Nanobody Changes at the Surface of an Acyl-CoA Thioesterase

The target, an acyl-CoA thioesterase from an unclassified Mesonia (possibly one domain of it): MRRSKHVALTPLQSECKIRVRFKDCDPLQIVWHGNYLVYFEDGREAFNKKYGLDYSAIYEQEGFSLPIVQSFCEHQYSLKYGDTATVKVFLCENQAAKIHFKYEIYNQHEQLCCVGETIQVFVYKRNVDKQNELSLVIPEFYRSWQKKYQLC

The starting binder, a nanobody of 121 residues: QVQLQESGGGLVQAGGSLRLSCAASRSDFGFVFSNWYRQPPGMQRELVATILITGLIAYADSVKGRFTISRDRARNTVYLQMNSLKPEDTGVYYCNAENLEGVYSGLQNYWGQGTQVTVSS

In silico complex, binder last:
């Protein structure tokens, strides 16, 4: 491993709890690896609710969508049917036109089960019959949000 | 360790063209976010173009319509085609790439050494 630097975090974070359901699991009652990305989404939605980053409102009011461009996930301990998982989401420091999240998922025994990161970008939704436009700079709505939380 | 290497810079008269290339030292390097920056003399480095692995592209207003960023997947190379060059385009051009490489690594930034572009009037 290149001796990589740890991720620089902002003070903004959230958590939510989820119950591992039967449908999340393979026949051995262990969570199928793809569902960890769904758990990341649950955590991200909790973060967005806590800090006022509602995707629907942003799209309607500002015309932007926030697609994920890259996801990374590393599994360290299995979640099982019936477990209660805690999904922690941390906003990472970033000065570019991106949103960088870190994720940690723990079971009810505080064992770290999964870690991950996602990167989102800002895409302006042009009016009908036009291609979407990637924003090179941080949009004003997001810069304002950053100032509200003392991130810039 | 991944190293980025730019090529294609030089001296050109106003109205001319240059094509910059950026290659990684590792042939399987994933260009997830690929950027071209420039640093004009005595000024701060500025982002001029970006291309995402998804194919989305953005340009700074000062270069729209004149510069084209592209990626050759077969050569794993990112290009900046610069047309209708102006003296104000003079500066050092840097290739930059950004990837998530693993847990606790964060968003990794890779920079080239820079290539000089000089546009004479």
């Amino acid at each position: 491993m290149r001796r990589s630097k740890h991720v620089a975090l902002t003070p903004l974070q959230s958590e939510c709890k989820i119950r591992v359901r039967f449908k999340d699991c393979d026949p051995l009652q262990i969570v199928w690896h793809g569902n960890y990305l769904v758990y990341f989404e649950d955590g991200r939605e909790a973060f967005n609710k806590k800090y006022g980053l509602d995707y629907s409102a942003i799209y309607e009011q500002e015309g932007f969508s926030l697609p994920i461009v890259q996801s990374f996930c590393e599994h360290q301990y299995s979640l099982k049917y019936g477990d209660t998982a805690t999904v922690k989401v941390f906003l990472c420091e970033n000065q570019a036109a991106k949103i960088h999240f870190k994720y940690e998922i723990y079971n009810q025994h505080e064992q770290l089960c999964c870690v991950g990161e996602t990167i989102q970008v800002f895409v302006y939704k042009r009016n009908v019959d036009k291609q979407n436009e990637l924003s090179l700079v941080i949009p004003e709505f997001y810069r304002s949000w950053q100032k509200k939380y003392q991130l810039c | 360790q991944v190293q980025l290497q730019e090529s294609g810079g030089g001296l050109v008269q106003a109205g001319g063209s240059l094509r910059l290339s950026c290659a990684a030292s590792r042939s399987d390097f994933g260009f997830v976010f690929s950027n071209w920056y420039r640093q004009p003399p005595g000024m701060q480095r500025e982002l001029v173009a970006t291309i995402l692995i998804t194919g989305l592209i953005a340009y700074a207003d000062s270069v729209k319509g004149r510069f084209t960023i592209s990626r050759d997947r077969a050569r794993n190379t990112v290009y900046l085609q610069m047309n209708s060059l102006k003296p104000e385009d003079t500066g050092v051009y840097y290739c930059n790439a950004e990837n998530l490489e693993g847990v606790y690594s964060g968003l990794q930034n890779y920079w080239g050494q820079g290539t000089q572009v000089t546009v004479s009037s």

Where does the binder sit? On a target surface built from strands (V69, Q70, F72, H100, K102, E117, I119) and loops (R3 to V7, K98, V121, V123, D129, Q131 to L134, L136). It mixes greasy patches with charged residues of both signs. Enzymes of this family split acyl-CoA into a fatty acid and coenzyme A.

How does the starting binder hold on? In its first binding loop, F33 rests against the target's V69, K98, I119 and V121. In the second, T50, L52, L56 and A58 lie along L134 and its neighbors. In the third, E98 forms a salt bridge with K98, and L100 sits among Q70, F72, E117 and I119. Residues are numbered sequentially along each chain.

Is any of this measured? No: the structures and the binding verdicts alike are computed predictions, not laboratory results. Each design below is compared with the current lead, which at first is the starting binder.

1. True or false: L56W with G106L would cost the binder some of its binding to the target? The binder's L56 packs against the target's L134, while G106, in the third loop, only grazes V7, H100 and E117. True; a large loss is predicted, and the lead stays. The model finds no dependable placement for W56 or L106. Both changes add bulk, which may be hard to fit here, but the pair can't be separated.

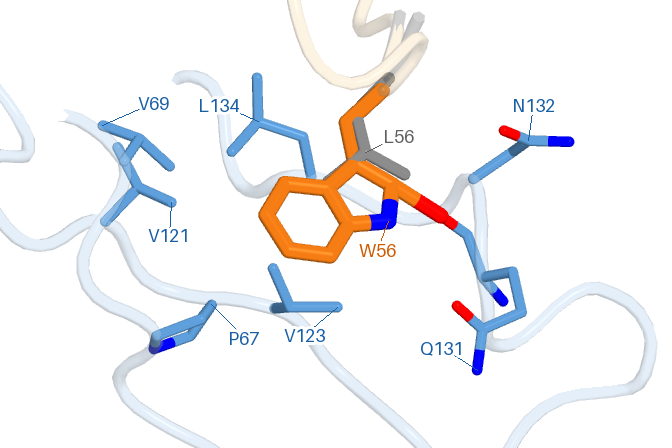
Close-up of L56W, with the old side chain in gray, the new one in orange and target residues, including V121, N132 and L134, in blue. These views use one predicted model apiece and draw its polar contacts as dashes; some don't hold up in repeat predictions, and the text doesn't count them.

2. Is T50I, made together with S105E, harmful or helpful to the complex with the target? The binder's T50 packs against the target's L136, and S105 has only a light touch on E117. Neither; the prediction is roughly neutral, and the lead stays. I50 now reaches L134 as well as L136, as a greasy side chain plausibly would, yet no gain follows. E105 finds no lasting partner on the target.

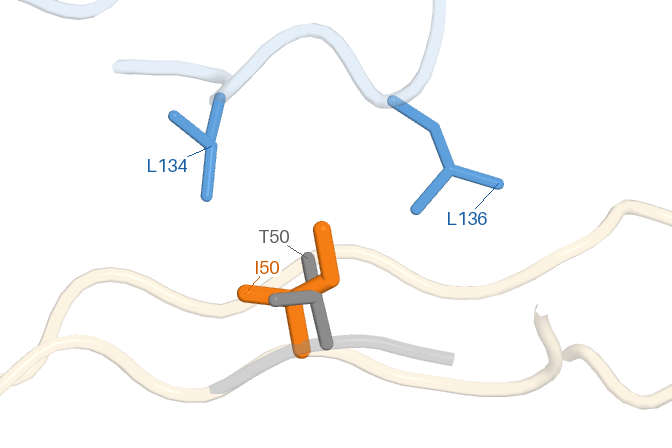
Close-up of T50I, with the target's L134 and L136.

3. Any binding benefit from F33K plus I53T? The binder's F33 lies against the target's V69, K98, I119 and V121; I53, in the second loop, skims V69. None; the design is predicted to be a serious liability, and the lead is kept. Neither new residue gets a trustworthy position. Lysine brings a positive charge to a mostly greasy spot that already holds the target's K98, a likely problem, though I53T may contribute.

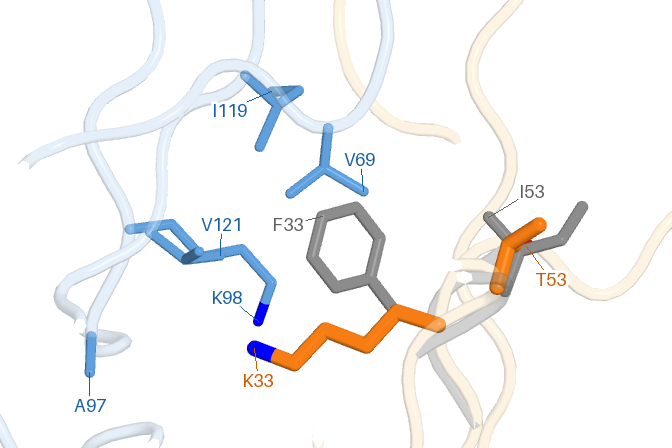
Close-up of F33K and I53T, the variant laid onto the earlier design's pose, with the target's V69, K98, I119 and V121.

4. Before I put F33Y, I57P and A58L on the order sheet, tell me: do they hurt binding to the target? F33 has the greasy contacts just described. In the second loop, I57 brushes the target's L134, and A58 packs against L134 and L136. Yes, binding is predicted to suffer badly, so the lead stands. None of the three new residues is placed reliably. Tyrosine keeps the ring but adds a polar hydroxyl, which may sit poorly among greasy neighbors; the other two changes could matter as much.

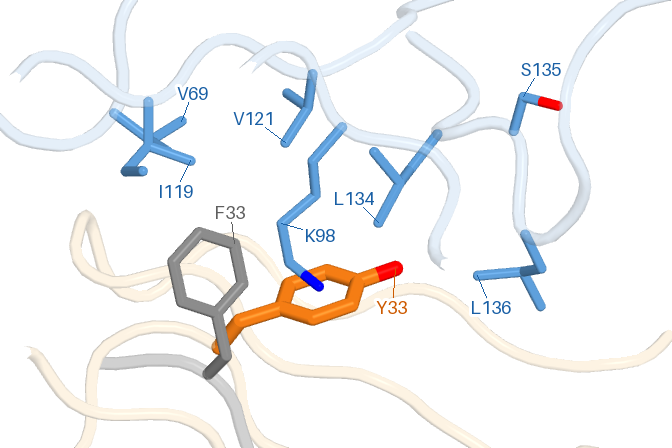
Close-up of F33Y, with target residues including V69, K98, I119 and V121.

5. Is the trio L52F, L100F and G106D likely to strengthen binding? The binder's L52 packs against the target's V121 and L134. L100 packs against Q70, F72, E117 and I119, and its backbone hydrogen-bonds to Q70. G106 grazes V7, H100 and E117. No, it probably weakens it, and by a wide margin; the lead doesn't change. The modelled positions of all three are unreliable. Every new side chain is larger than the one it replaces, so crowding is a fair guess, but not one that can be pinned on a single change.

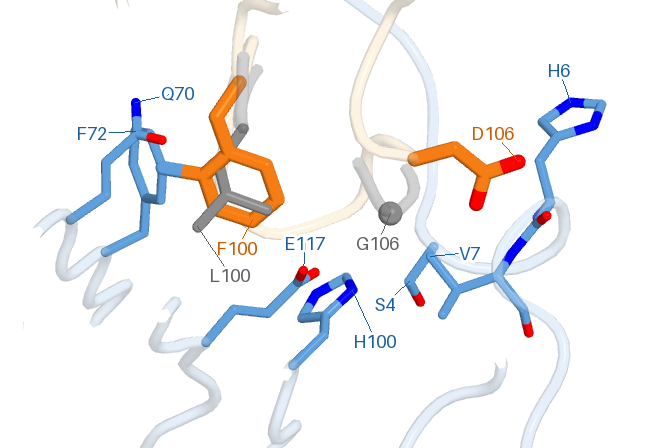
Close-up of L100F and G106D, with target residues including Q70, F72, H100 and E117.

6. True or false: I57W, A58G and G102S together would cost the binder some of its binding to the target? I57 brushes the target's L134, A58 packs against L134 and L136, and G102, in the third loop, grazes F72 and E117. False; binding is predicted to improve, and this design becomes the current lead. W57 packs on E133, and its backbone pairs with the backbone of N132 and L134. G58 keeps only light contacts, S102 just skims F72, and T50 now packs on L134. Tryptophan's broad aromatic surface may help, though the three changes share the credit.

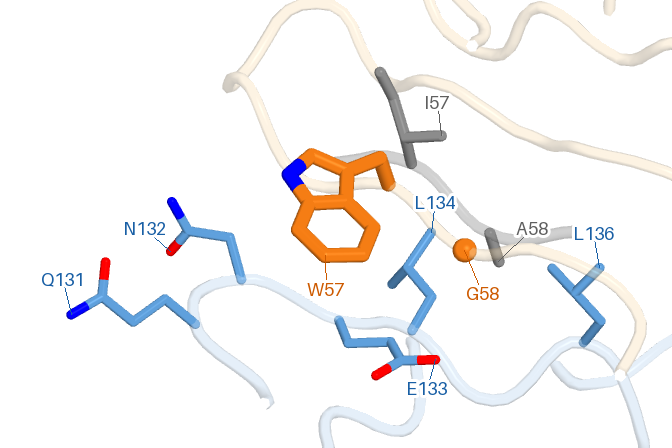
Close-up of I57W and A58G, with the target's Q131, N132, E133, L134 and L136.

7. Is Y59F, paired with S105E, harmful or helpful to the complex with the target? The binder's Y59, in the second loop, barely meets the target's L136, and S105 now has slight contact with S4, K5, H6 and V7. Helpful, by prediction; both changes carry forward in a new lead. E105 packs against K5, where opposite charges plausibly suit each other. The backbone of F59 hydrogen-bonds to N132, and V32 gains V69 while L56 loses L134. Which change matters more is unknown.

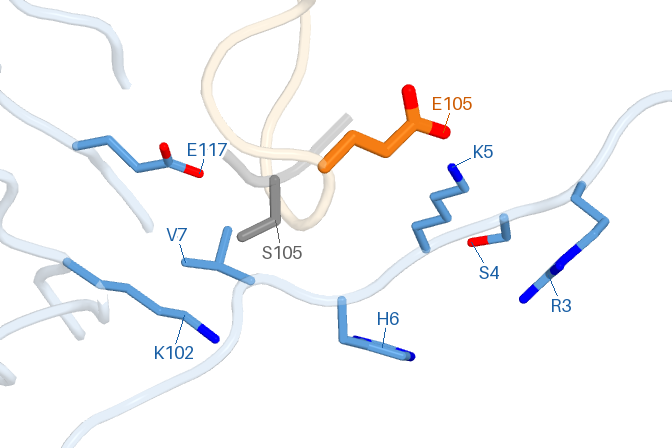
Close-up of S105E, with target residues including S4, K5, H6, V7 and K102.

8. Any binding benefit from L52I, Y104I and E105M? L52 packs against the target's L134. Y104 pairs backbone to backbone with H6 and V7, and its side chain hydrogen-bonds to Q76. E105 packs on K5. No benefit, no harm is predicted, and the lead stays. I52 reaches V69 and L134, I104 packs on K5, and M105 settles against K102, V115 and E117. Several older contacts vanish, including N99's hydrogen bond to Q70, so gains and losses may simply offset each other.

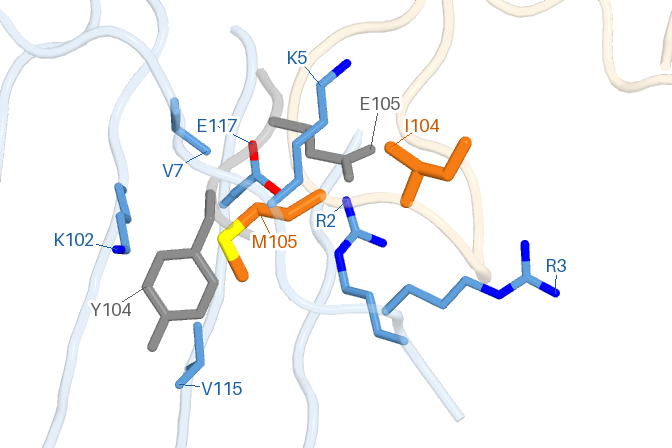
Close-up of Y104I and E105M, the old binder laid onto the new pose, with target residues including K5, K102, V115 and E117.

9. Before I put G55S and S102N on the order sheet, tell me: do they hurt binding to the target? G55, in the second loop, grazes the target's E133, and S102 lightly touches F72 and E117. No, the pair is predicted to be essentially neutral, and the lead is unchanged. S55 holds no stable contact, and N102 keeps the same faint touches as before. Neither position had much contact to lose, which may be why little changes.

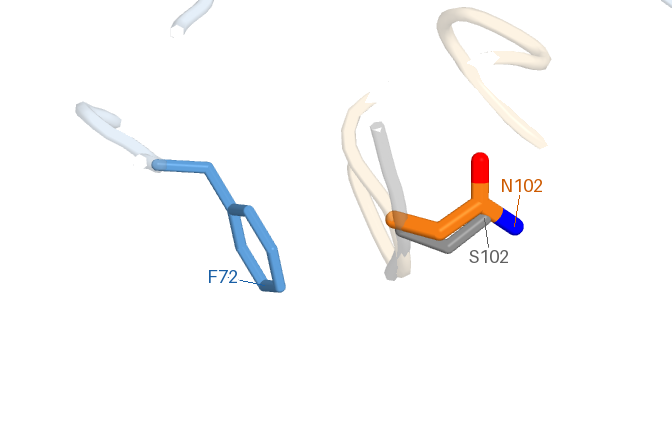
Close-up of S102N, with the target's F72.

10. Is the combination of F33D, E98Q and L100P likely to strengthen binding? F33 still packs against the target's V69, K98, I119 and V121, E98 has its salt bridge with K98, and L100 has its packing and its backbone bond to Q70. No, it probably weakens it severely, and the lead remains. The model can't place the new residues with confidence. Glutamine carries no charge, so it can't replace the salt bridge, but all three positions are disturbed at once.

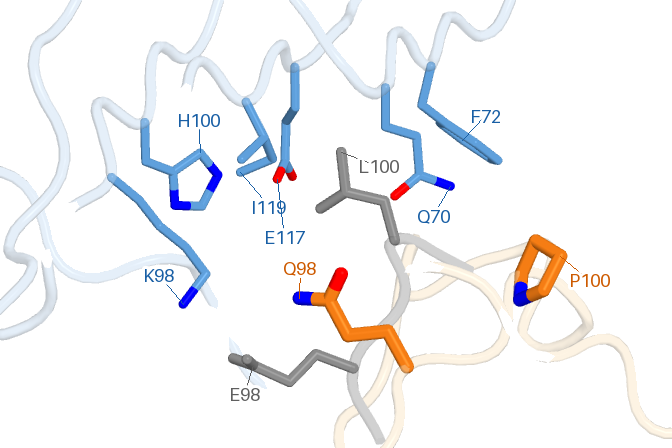
Close-up of L100P and E98Q, the variant laid onto the earlier design's pose, with target residues including Q70, K98, E117 and I119.

11. True or false: F33L with G106M would cost the binder some of its binding to the target? F33 has the same four target neighbors, and G106 the same light contacts with V7, H100 and E117. True; the predicted loss is large, and the lead holds. No firm position emerges for either residue. Leucine is greasy but has no aromatic ring, so greasiness alone may not be enough at 33, though G106M clouds the point.

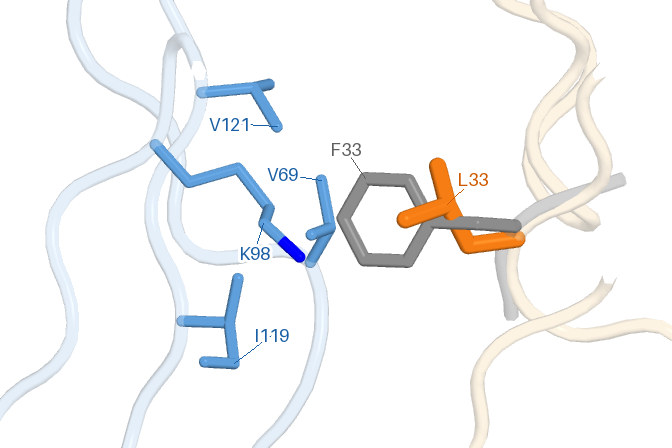
Close-up of F33L, with the target's V69, K98, I119 and V121.

12. Is V32I, combined with G58A, harmful or helpful to the complex with the target? The binder's V32, in the first loop, packs on the target's V69 and Q70, and G58 grazes N132, L134 and L136. Harmful, and strongly so by prediction; the lead stays. I32 keeps only Q70, while A58 packs on L134 and L136. W57 loses its backbone pairing with L134, and N99 its bond to Q70, but E105 gains R3. These mixed shifts don't explain so large a drop.

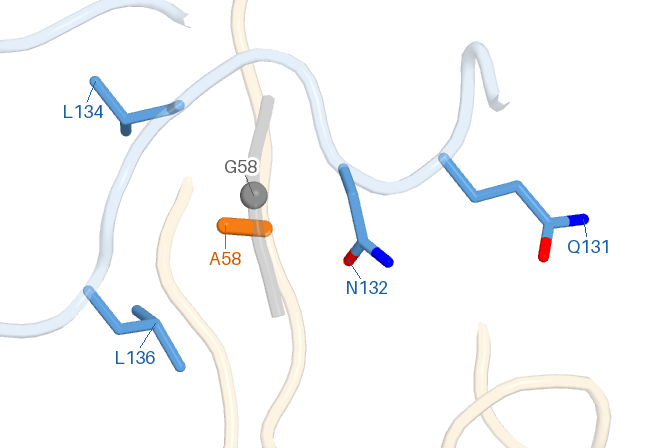
Close-up of G58A, with the target's Q131, N132, L134 and L136.

13. Any binding benefit from F33G and N99S? F33 packs on the target's V69, K98, I119 and V121, and N99, in the third loop, hydrogen-bonds to Q70. None; it's a heavy predicted liability, and the lead is kept. Neither G33 nor S99 holds a lasting contact. Nearby, V32 loses V69, L100 loses I119 and L107 loses K98, while Y104 picks up R2 and E74. Glycine has no side chain to fill phenylalanine's place, a likely part of the cost.

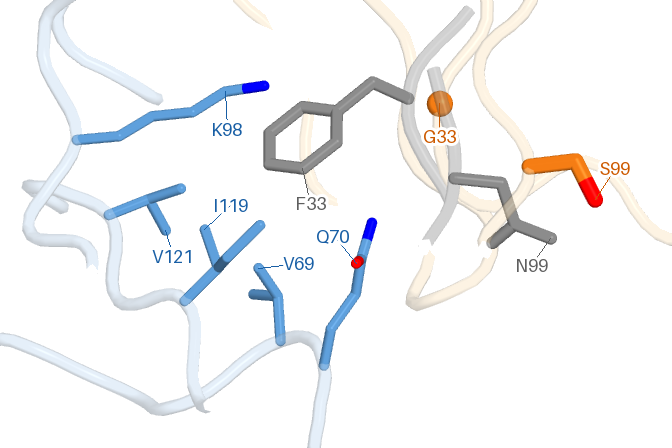
Close-up of F33G and N99S, with the target's V69, Q70, K98, I119 and V121.

14. Before I put F33K and G58W on the order sheet, tell me: do they hurt binding to the target? F33 keeps its usual four target neighbors, and G58 its light touches on N132, L134 and L136. Yes, binding is predicted to suffer greatly, and the lead stands. Neither residue is modelled in a position worth trusting. Lysine at 33 has now failed in the predictions beside two different partners, which fits the idea that a positive charge is unwelcome there, but G58W adds great bulk of its own.

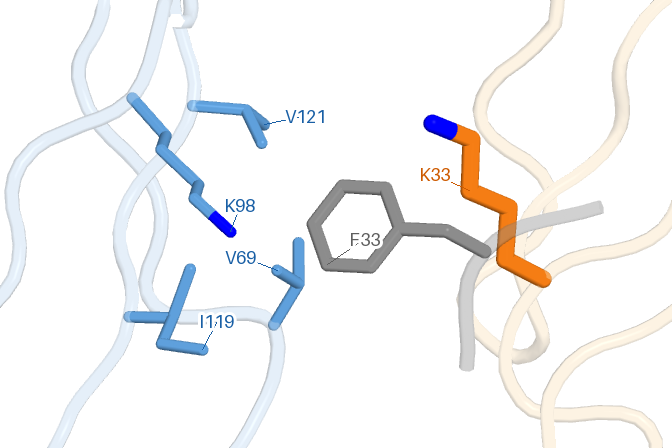
Close-up of F33K, with the target's V69, K98, I119 and V121.

15. Is the set V103Y, E105K and L107Q likely to strengthen binding? All three lie in the third loop. V103 packs on the target's F72, E74 and V115, E105 on K5, and L107 on K98 and I119. No, it probably weakens it, a plain loss, and the lead stays. Y103 packs on K102, V115 and E117 and hydrogen-bonds to E104. K105 merely skims S4, K5 and H6, and Q107 skims R3, S4 and K5. Putting lysine near the target's K5 sets like charges together, a plausible cost.

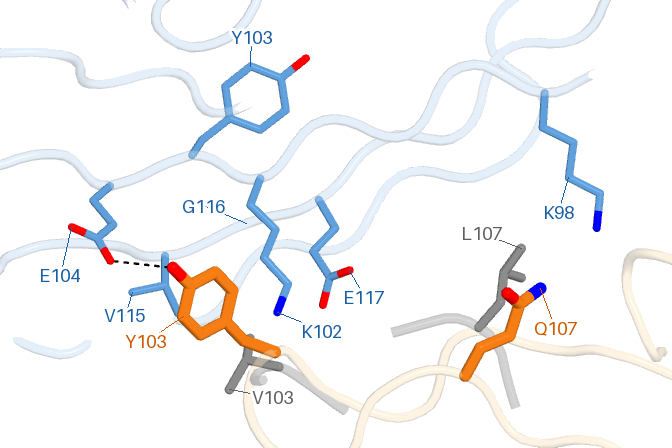
Close-up of V103Y and L107Q, with target residues including K98, K102, E104, V115 and E117.

16. True or false: N99Q with V103R would cost the binder some of its binding to the target? N99 hydrogen-bonds to the target's Q70, and V103 packs on F72, E74 and V115. False; a gain is predicted, and both changes enter a new current lead. Q99 only grazes Q70, and R103 pairs backbone to backbone with S4. The backbones of E101 and S102 hydrogen-bond to R3, K64 forms a salt bridge with D129, and L100 loses F72. The new backbone contacts may outweigh what is lost, but no role for arginine's charge is visible.

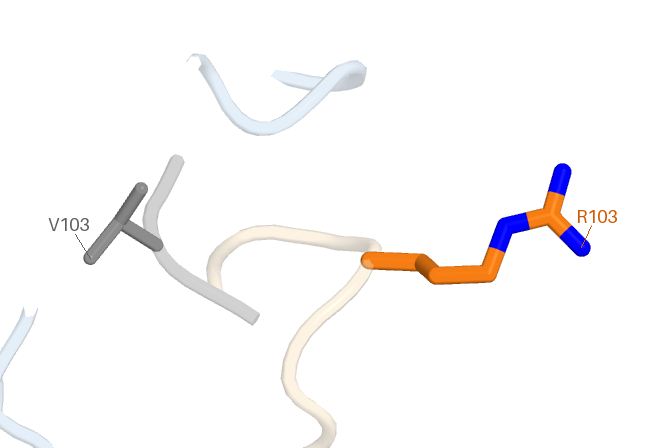
Close-up of V103R, the old binder laid onto the new pose, with no target residue close enough to be drawn.

17. Is F33P, joined by L100N, harmful or helpful to the complex with the target? F33 packs on the target's V69, K98, I119 and V121. L100 packs on Q70, E117 and I119, and its backbone bonds to Q70. Harmful, with a large predicted loss; the lead is unchanged. Neither new residue is placed dependably. Asparagine is polar where leucine was greasy, a poor match for I119, but proline at 33 may be equally to blame.

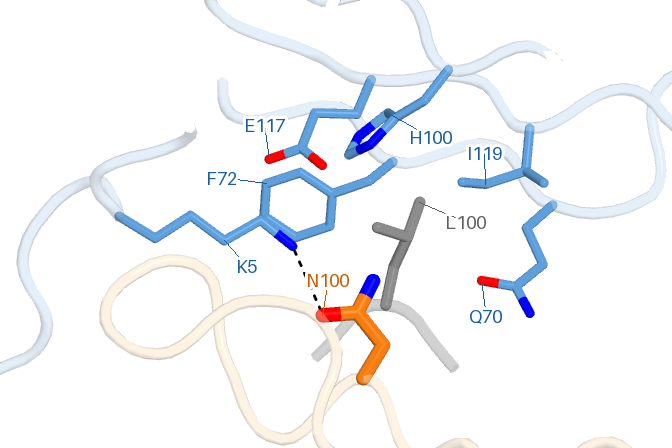
Close-up of L100N, with target residues including Q70, F72, E117 and I119.

Which design finishes best? The one that brought in N99Q and V103R. It also carries I57W, A58G, G102S, Y59F and S105E, and it is predicted to bind far better than the starting binder.

The final binder: QVQLQESGGGLVQAGGSLRLSCAASRSDFGFVFSNWYRQPPGMQRELVATILITGLWGFADSVKGRFTISRDRARNTVYLQMNSLKPEDTGVYYCNAEQLESRYEGLQNYWGQGTQVTVSS

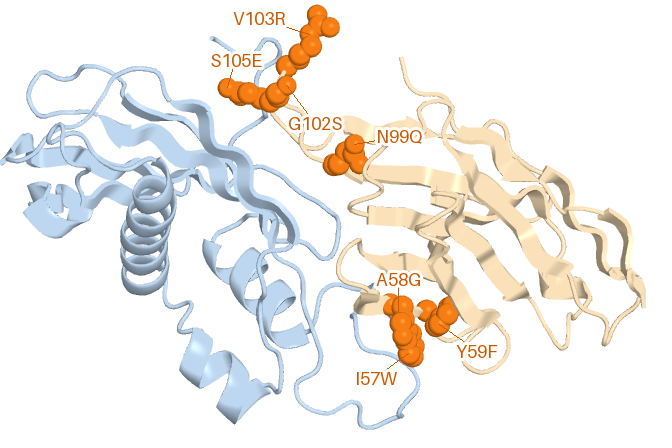
The whole final complex, with the target in pale blue, the binder in pale orange and the side chains that differ from the start as orange spheres.

What does this target want from a binder? At its greasy center, by V69, I119 and V121, the predictions favor phenylalanine at 33. Lysine, tyrosine, aspartate, leucine, glycine and proline all came with large predicted losses, though never alone. Leucine at 100 looks similarly valuable: phenylalanine, proline and asparagine each appeared in heavily weakened designs. E98, facing the target's K98, is worth keeping, though it was changed only once, in company.

What suits the edges? Along the loop from Q131 to L134, the predictions favor tryptophan at 57 beside glycine at 58, a pair that arrived together. Larger residues at 58 appeared only in losing designs after that. Near R3, K5 and K102, an acid at 105 makes chemical sense, and in the final model E105 forms a salt bridge with K102. Methionine there was tolerated in one mixed design, while lysine was part of a weaker one.

What should be avoided? Charged or polar replacements at 33 and 100, any side chain at 106, where leucine, aspartate and methionine all sat in losing designs, and a positive charge at 105. Where is there more freedom? Isoleucine at 50 or 52, serine at 55 and asparagine at 102 all appeared in designs predicted to be neutral. Glutamine at 99 and arginine at 103 came with a gain, but their separate shares remain unknown.